# Interface substitutions in a minibinder against a YceI family protein

The target was a YceI family protein from Sphingobacteriaceae: MKTLNIKSLSLLFFFLTILIHRVDAQDKIKVIGNKPRFGSSNSSFSATKGHQVGIKMNAGRKSVQLLKLNFGVDNRNTDSLKFKVNIFEFKGEQPGENLATNAIIAAMPPGKNRLDVDLSKFNIITKGEILVAIEFLGAQEISSPSFNIGLFNGGTYRYEGAEWKKMPIAGIDFNVLVKKIK

The starting design was a 72-residue minibinder: QPKYNFRIDLQAMLKELDDDDYDSYYSSDDDDDDYGGYNRRPNYTREERLRILRSFYEIFQSGGDDSVEITQ

Predicted complex (target, then binder):
């Protein structure tokens, strides 16, 4: 009976380690949502507490993990605006379950910025159509922030406590970095 | 006073009419739309885009819940 020597076992483990890293490096990163916009198109939306603004995105037929939300906004208030990121299942122009089961809290500082919100630690895995929205957590009497928009990119959905309404044609440049899972 | 505060820059809208915004993702994925991508713009002609934008502007100016400000 032949026994494996330590050098052969070490080489096998080394190749397995390399192979595992190659598989991870082949996982593809993609961006869903609207293309980032840097021009002068913008639109303000209400930032009253509980109001939401979002866009529809297609996460595809296979599962993805949400990694990072990015968008352009000009907060004309002197204080930061706190918000919560909501990720809704979206079917028939109706939001369903909120896939963000733990609160994803972020803030937009005063002035014109592109913001990044880390989603990766919330382990959100989804497919199909979703609505990616932010919900304002601030006070009632605040100036509306102005968002970067594109045209002919699916429009913007807004919620003011009763129903979701769609602003057709002009969509906020919300975009989400995703990792392919299956 | 409008319920929502929307401000749209006309010059930005006009620039978007002339922008060739076709996404380079179209041909490079191993299986189109399996893992999503950027939201695609409809393949409208310039004349069609103008008609749609006029209709959008008229809706918001004539009776929408929102204001539209057009700047030169």
């Amino acid at each position: 009976m032949k026994t494996l020597n330590i050098k052969s076992l070490s080489l096998l483990f080394f190749f397995l380690t390399i192979l595992i890293h190659r598989v991870d490096a082949q996982d593809k990163i993609k961006v869903i949502g609207n293309k980032p916009r840097f021009g002068s198109s913008n639109s303000s939306f209400s930032a009253t507490k509980g109001h939401q603004v979002g866009i529809k995105m297609n996460a595809g037929r296979k599962s993805v993990q949400l990694l990072k939300l990015n968008f352009g906004v000009d907060n004309r208030n002197t204080d930061s605006l706190k918000f919560k990121v909501n990720i809704f299942e979206f079917k028939g122009e109706q939001p369903g379950e909120n896939l963000a089961t733990n609160a994803i809290i972020a803030a937009m500082p005063p002035g014109k910025n592109r913001l990044d919100v880390d989603l990766s630690k919330f382990n959100i895995i989804t497919k199909g159509e979703i609505l990616v929205a932010i919900e304002f957590l601030g006070a009632q009497e605040i100036s509306s922030p102005s968002f970067n928009i594109g045209l002919f990119n699916g429009g913007t959905y807004r919620y003011e406590g009763a129903e979701w309404k769609k602003m057709p044609i002009a969509g906020i440049d919300f975009n989400v970095l995703v990792k392919k899972i299956k | 006073q409008p319920k929502y505060n929307f401000r749209i820059d006309l010059q930005a809208m006009l620039k978007e009419l002339d922008d060739d915004d076709y996404d380079s993702y179209y041909s490079s994925d191993d299986d189109d739309d399996d893992y999503g991508g950027y939201n695609r713009r409809p393949n409208y002609t310039r004349e069609e885009r103008l008609r749609i934008l006029r209709s959008f502007y008229e809706i918001f100016q004539s009776g929408g819940d929102d204001s539209v400000e057009i700047t030169q």

The site included a serine-rich stretch of the target (S40 to S46), nonpolar side chains (F45, L151, F152, M167 and I169) and a basic region (K30, R61, K62 and K180). The binder's first strand paired with the target backbone at S44, its helices lay against the nonpolar surface, and its long acidic loop reached the basic region. All structures and effects described here were computed, and none was measured experimentally.

Each step was made on the current lead, initially the starting design, and compared with it. Substitutions always refer to the binder.

## The long loop and its flanking helices

Step 1, Y38D/Y44T, replaced two loop tyrosines. Y38 had rested on target V31, N34, K35 and P36, and Y44 on target F152. The pair left predicted affinity essentially unchanged and was not kept. Neither new residue held a steady contact, but the binder shifted and brought its L17 and Y22 onto target F152, which may have offset the loss.

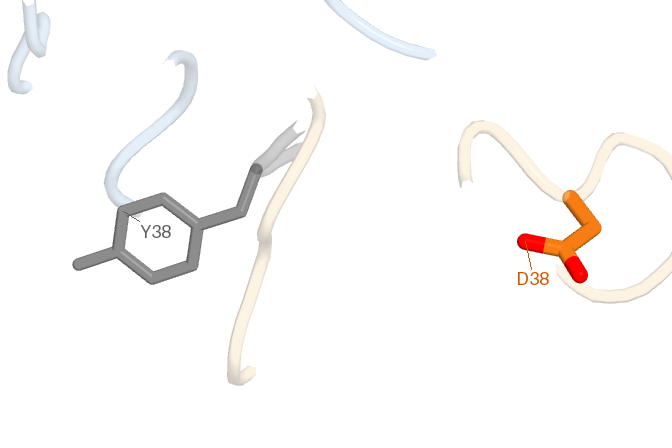
Y38D is shown with the old binder laid onto the new pose and no target residue near enough to draw; close-ups show old side chains in gray, new ones in orange and any target residues in blue. Only one of the repeated predictions is pictured each time, with dashes for its possible hydrogen bonds; the text follows the consensus of the predictions, so the two can differ.

Step 2, D21W, changed a loop aspartate that had no stable contact with the target. Binding was expected to be on par with the current lead's, and D21 was retained. The tryptophan found no lasting partner either, suggesting that added bulk had little to offer here.

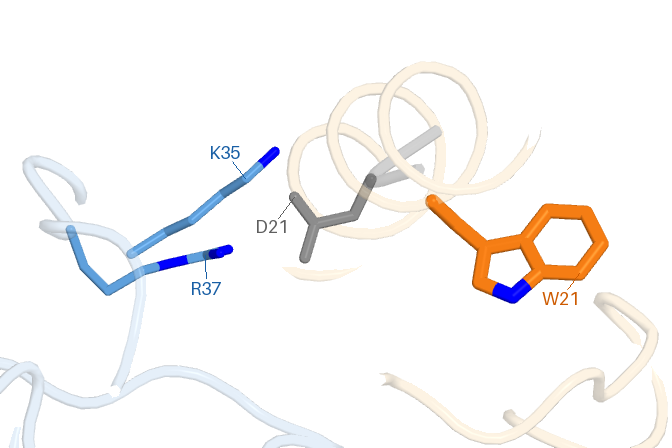
D21W is shown with target K35 and R37.

Step 3 was D34E/R49A. Loop residue D34 had formed backbone hydrogen bonds and salt bridges with target R61 and K62, while R49, in the second helix, lay against target F152. With both substitutions in place, the target was predicted to be engaged better, and the variant became the current lead. E34 kept the backbone bonds and the bridge to target K62, and A49 still touched target F152. Binder D31 gained salt bridges to target K30 and K180, and binder D32 to target K30. Better charge pairing along the loop may explain the gain, although neither substitution was tested alone.

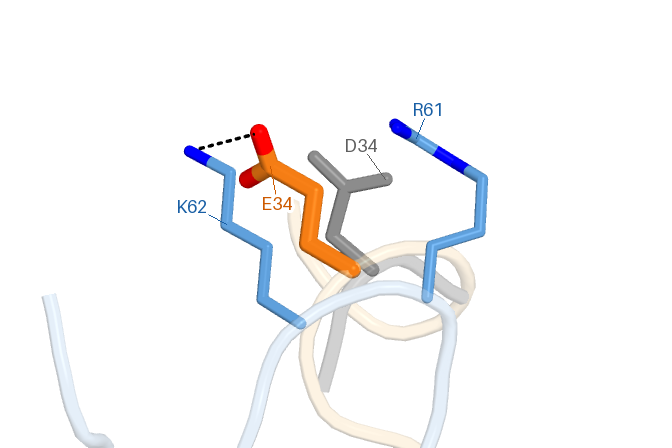
D34E is shown with target R61 and K62.

Step 4, E16Q, neutralized a first-helix glutamate that had formed a salt bridge with target R37. The variant roughly kept its predicted affinity and was not adopted. Glutamine only grazed the arginine, so the bridge appeared to contribute little.

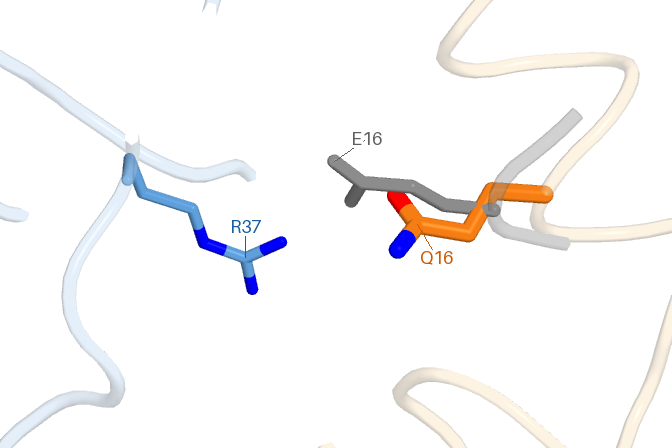
E16Q is shown with target R37.

Step 5, G36L/Y38T, altered the loop where the G36 backbone had hydrogen-bonded to target K30 and Y38 had covered target V31 and N34 to P36. The pair sharply weakened predicted affinity and was discarded. In a shifted pose, L36 brushed target N58, T38 met target K56, and binder D29 and D32 lost their bridges to target K30. Because losing Y38 had been tolerated in step 1, suspicion fell on replacing the glycine, which can adopt backbone angles unfavorable for leucine.

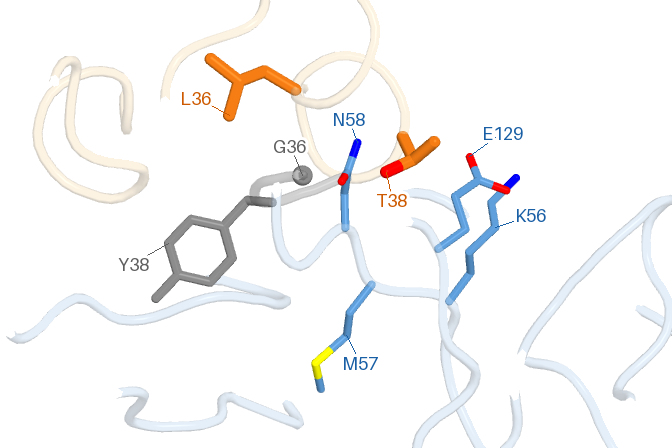
G36L/Y38T is shown with target K56, M57, N58 and E129, the old binder overlaid on the new pose.

Step 6 was D33E/N39F. In the loop, D33 had held target R61 through both backbone and charge, and N39 had hydrogen-bonded to target G33, N34 and K56. Binding was expected to be weaker than that of the current lead, which stood. E33 scarcely reached target R61, F39 settled against target K56, N153 and G154, and the pose moved, costing binder E34 its backbone bonds. The new nonpolar contacts probably could not replace the polar network that had positioned the loop.

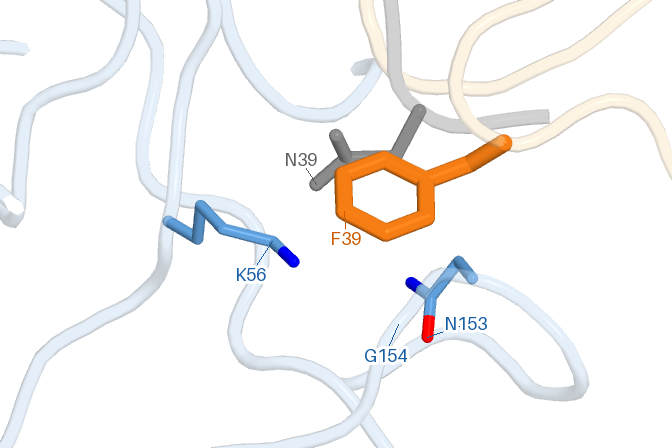
N39F is shown with target K56, N153 and G154, the old binder overlaid on the new pose.

Step 7 was Y35V/G37S. Y35 had lain against target K30, K62, V64 and K180, while G37 skimmed target K30 to G33 and N58. With these substitutions, modelled engagement was worse, and they were dropped. V35 reached only target K30 and K180, S37 remained marginal, and binder D29 and D31 lost salt bridges. Reduced packing, a less flexible loop, or both may have been responsible.

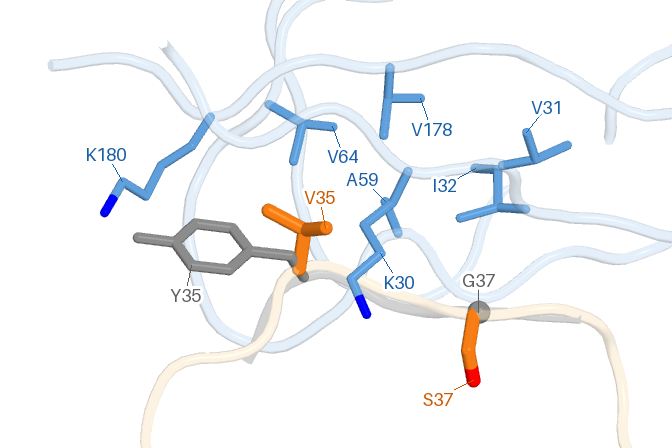
Y35V/G37S is shown with target K30, V31, I32, A59, V64, V178 and K180.

## The strands, first helix and loop

Step 8, D66F, replaced a second-strand aspartate that had no steady target contact. The variant gained predicted affinity and became the current lead. F66 packed against target F45 and M167, while binder D65 gained a salt bridge to target R158 and binder Y4 met target S44 and S144. The ring probably covered nonpolar surface for which a carboxylate was poorly suited.

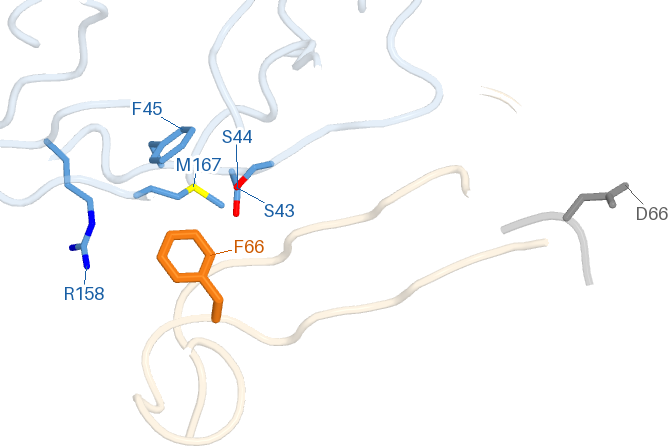
D66F is shown with target S43, S44, F45, R158 and M167, the old binder overlaid on the new pose.

Step 9 was D32W/Y35D. In the loop, D32 had paired with target K30, and Y35 had contacted target K62, V64 and K180. The change left computed affinity about as it was and was not carried forward. W32 lay along target K28, K30 and K180, and D35 formed a salt bridge with target R61. Lysine and arginine offer both aliphatic stems and charged tips, which may be why ring and acid could trade places.

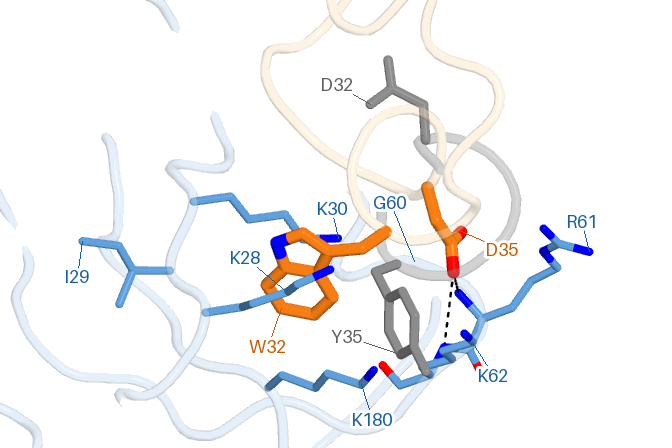
D32W/Y35D is shown with target K28 to K30, G60 to K62 and K180, the old binder overlaid on the new pose.

Step 10, E16P/Y35F, changed the helix residue paired with target R37 and the tyrosine lying on target K62, V64 and K180. Weaker binding was expected for this variant, and it was set aside. F35 preserved the tyrosine's contacts, whereas P16 made no steady ones. Since E16Q had been tolerated, distortion of the helix by proline was a likelier cause than the missing charge, though this was not isolated.

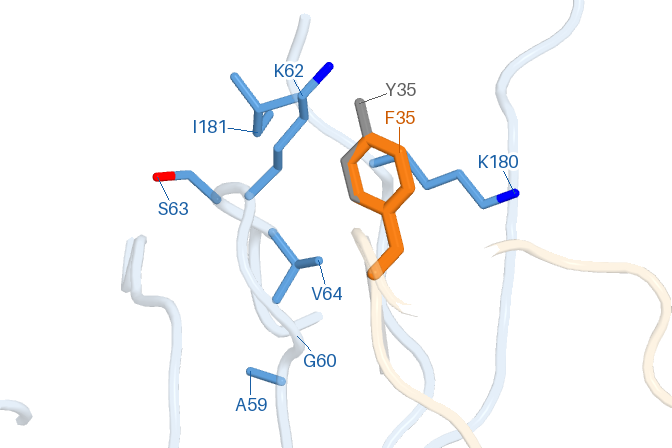
Y35F is shown with target A59, G60, K62 to V64, K180 and I181.

Step 11, D9L, replaced a first-strand aspartate that had hydrogen-bonded to target S40 and, through its backbone, to target S41. With leucine in place, predicted engagement was far worse, so D9 stayed. L9 contacted target L151 instead, and binder Y4 lost its packing on target S44 to S46. A small polar residue here may have helped to align the whole strand.

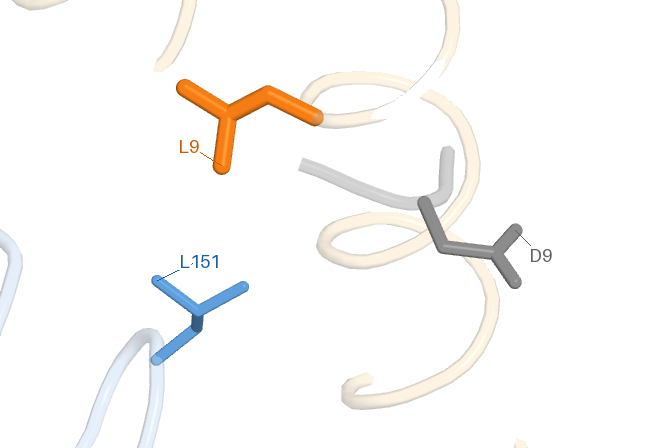
D9L is shown with target L151, the old binder overlaid on the new pose.

Step 12, F6Y/F66Q, involved both strands. F6 had sat against target S43, I149, M167 and A170, and F66 against target F45 and M167. The variant lost predicted affinity and was rejected. Y6 no longer reached target I149, and Q66 no longer reached target F45. Both substitutions added polarity against a largely nonpolar surface, a plausible cost that this step could not divide between them.

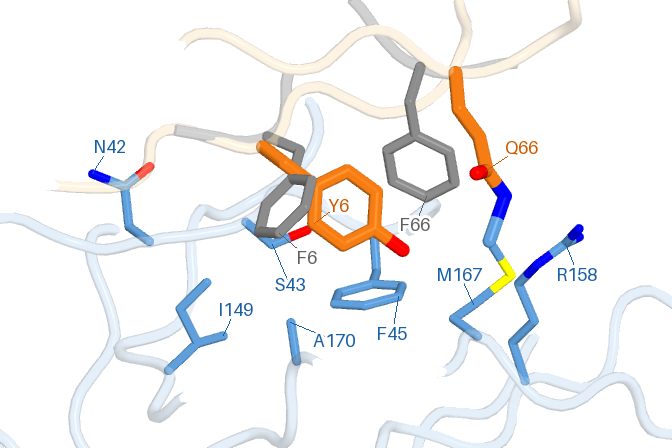
F6Y/F66Q is shown with target N42, S43, F45, I149, R158, M167 and A170.

Step 13 was D9N/R41M. D9 had bonded to target S40 and S41, and loop residue R41 had leaned on target F152. The pair made little difference to predicted affinity and was not kept. N9 retained the contact with target S40 and the backbone bond to target S41, while M41 touched target F152 and N153. Set beside D9L, this suggested that shape and polarity mattered more than charge at binder position 9.

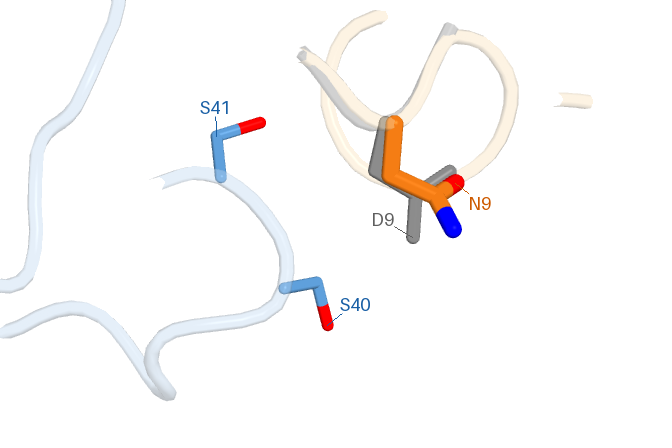
D9N is shown with target S40 and S41.

Step 14, F6N/R41H, replaced the ring seated on target S43, I149, M167 and A170, along with the arginine on target F152. Binding was expected to fall below that of the current lead, which was retained. H41 still met target F152, but N6 offered only a hydrogen bond to target S43. Lost hydrophobic packing at binder position 6 was the likelier cause, consistent with step 12.

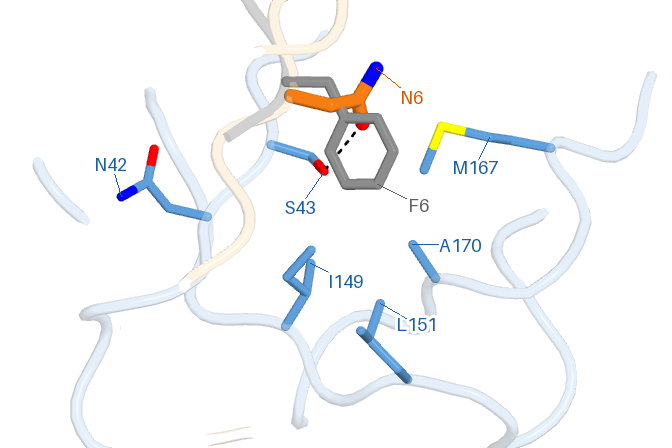
F6N is shown with target N42, S43, I149, L151, M167 and A170.

## The second helix, second strand and acidic loop

Step 15 was F60W/D65E. F60, in the second helix, had rested on target M167 and P168, and loop residue D65 had paired with target R158. With both in place, the target was predicted to be engaged better, and this became the current lead. W60 and E65 kept those partners, although E65 lay near the like-charged target E160, and binder F66 gained contact with target R158. The larger side chains may have improved the local fit, but their separate contributions were unresolved.

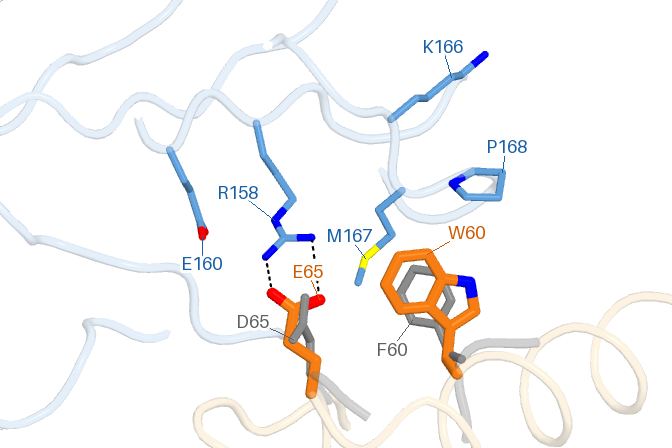
F60W/D65E is shown with target R158, E160, K166, M167 and P168.

Step 16, D29S, removed a loop charge that had no steady partner in the current lead. The variant kept about the same modelled affinity and was not adopted. Serine likewise made no lasting contact, suggesting that this acid was dispensable.

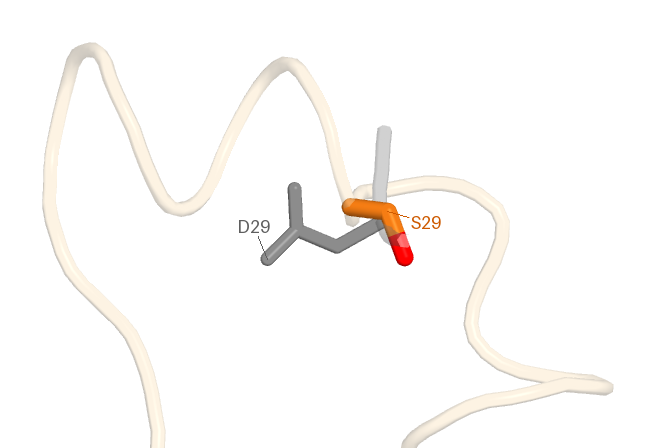
D29S is shown with no target residue near enough to draw.

Step 17, F66Q, changed only the ring lying on target F45, R158 and M167. It greatly weakened predicted affinity, and F66 was retained. Q66 made only glancing contact with target M167, binder W60 lost its hold on that methionine, and binder I52 left target I169. Together with D66F, this implied that the phenylalanine was an anchor that also helped to seat the second helix.

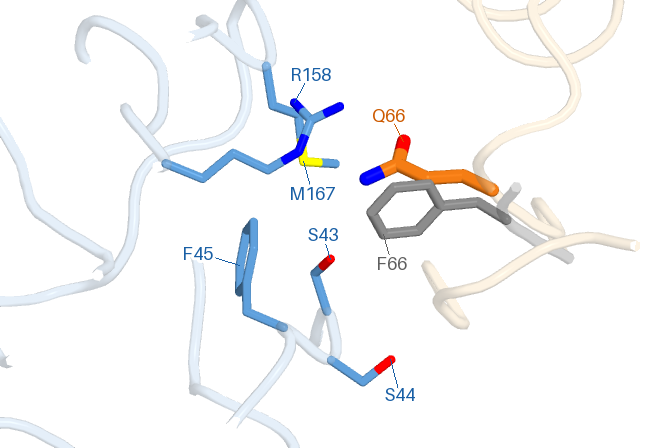
F66Q is shown with target S43, S44, F45, R158 and M167.

Step 18, R46K/F56Q, lay in the second helix, where R46 had no stable contact and F56 covered target M167, P168 and I169. Binding was expected to be comparable to that of the current lead, which stood. K46 remained unengaged, while Q56 still contacted target P168 and I169, perhaps preserving enough packing without a ring.

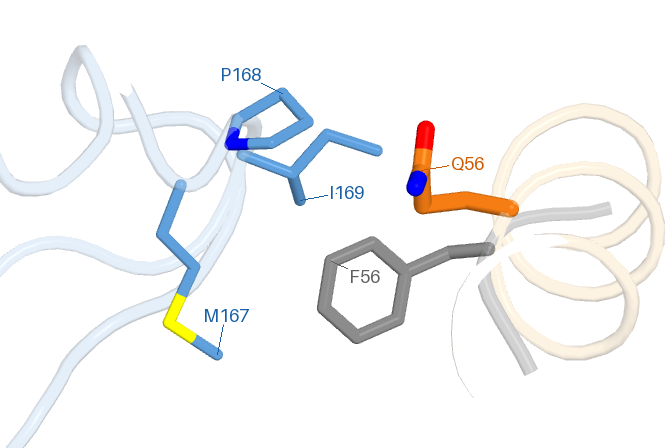
F56Q is shown with target M167, P168 and I169.

## The whole interface

The best design came from step 15 and carried D34E/R49A/F60W/D65E/D66F. It was predicted to bind far better than the starting design, with a confidently modelled interface.

Its sequence was: QPKYNFRIDLQAMLKELDDDDYDSYYSSDDDDDEYGGYNRRPNYTREEALRILRSFYEIWQSGGEFSVEITQ

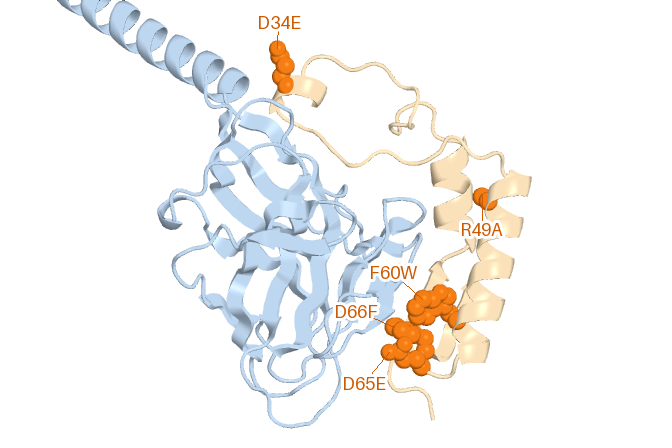
The final complex is shown with the target in pale blue, the binder in pale orange and side chains that differ from the start as orange spheres.

The predictions favored aromatic side chains on the nonpolar surface around target M167. The clearest case was binder F66, against target F45, R158 and M167. Paired substitutions also supported binder F6 against target I149 and A170, and binder W60 and E65 beside target P168 and R158, respectively. Binder position 9 was best served by a small polar residue, aspartate or asparagine, next to target S40 and S41. The target's basic region favored an acidic segment at binder positions 31 to 34, with backbone bonds to target R61 and K62.

The predictions argued against leucine at binder position 9 and polar residues at 66 and probably 6. Less certainly, they disfavored proline in the first helix and loop changes that removed binder G36 or G37 or disturbed the bonds of binder D33 and N39. Binder positions 21, 29, 41, 44, 46 and 56 appeared more permissive, so a contact in the model did not by itself make a side chain essential.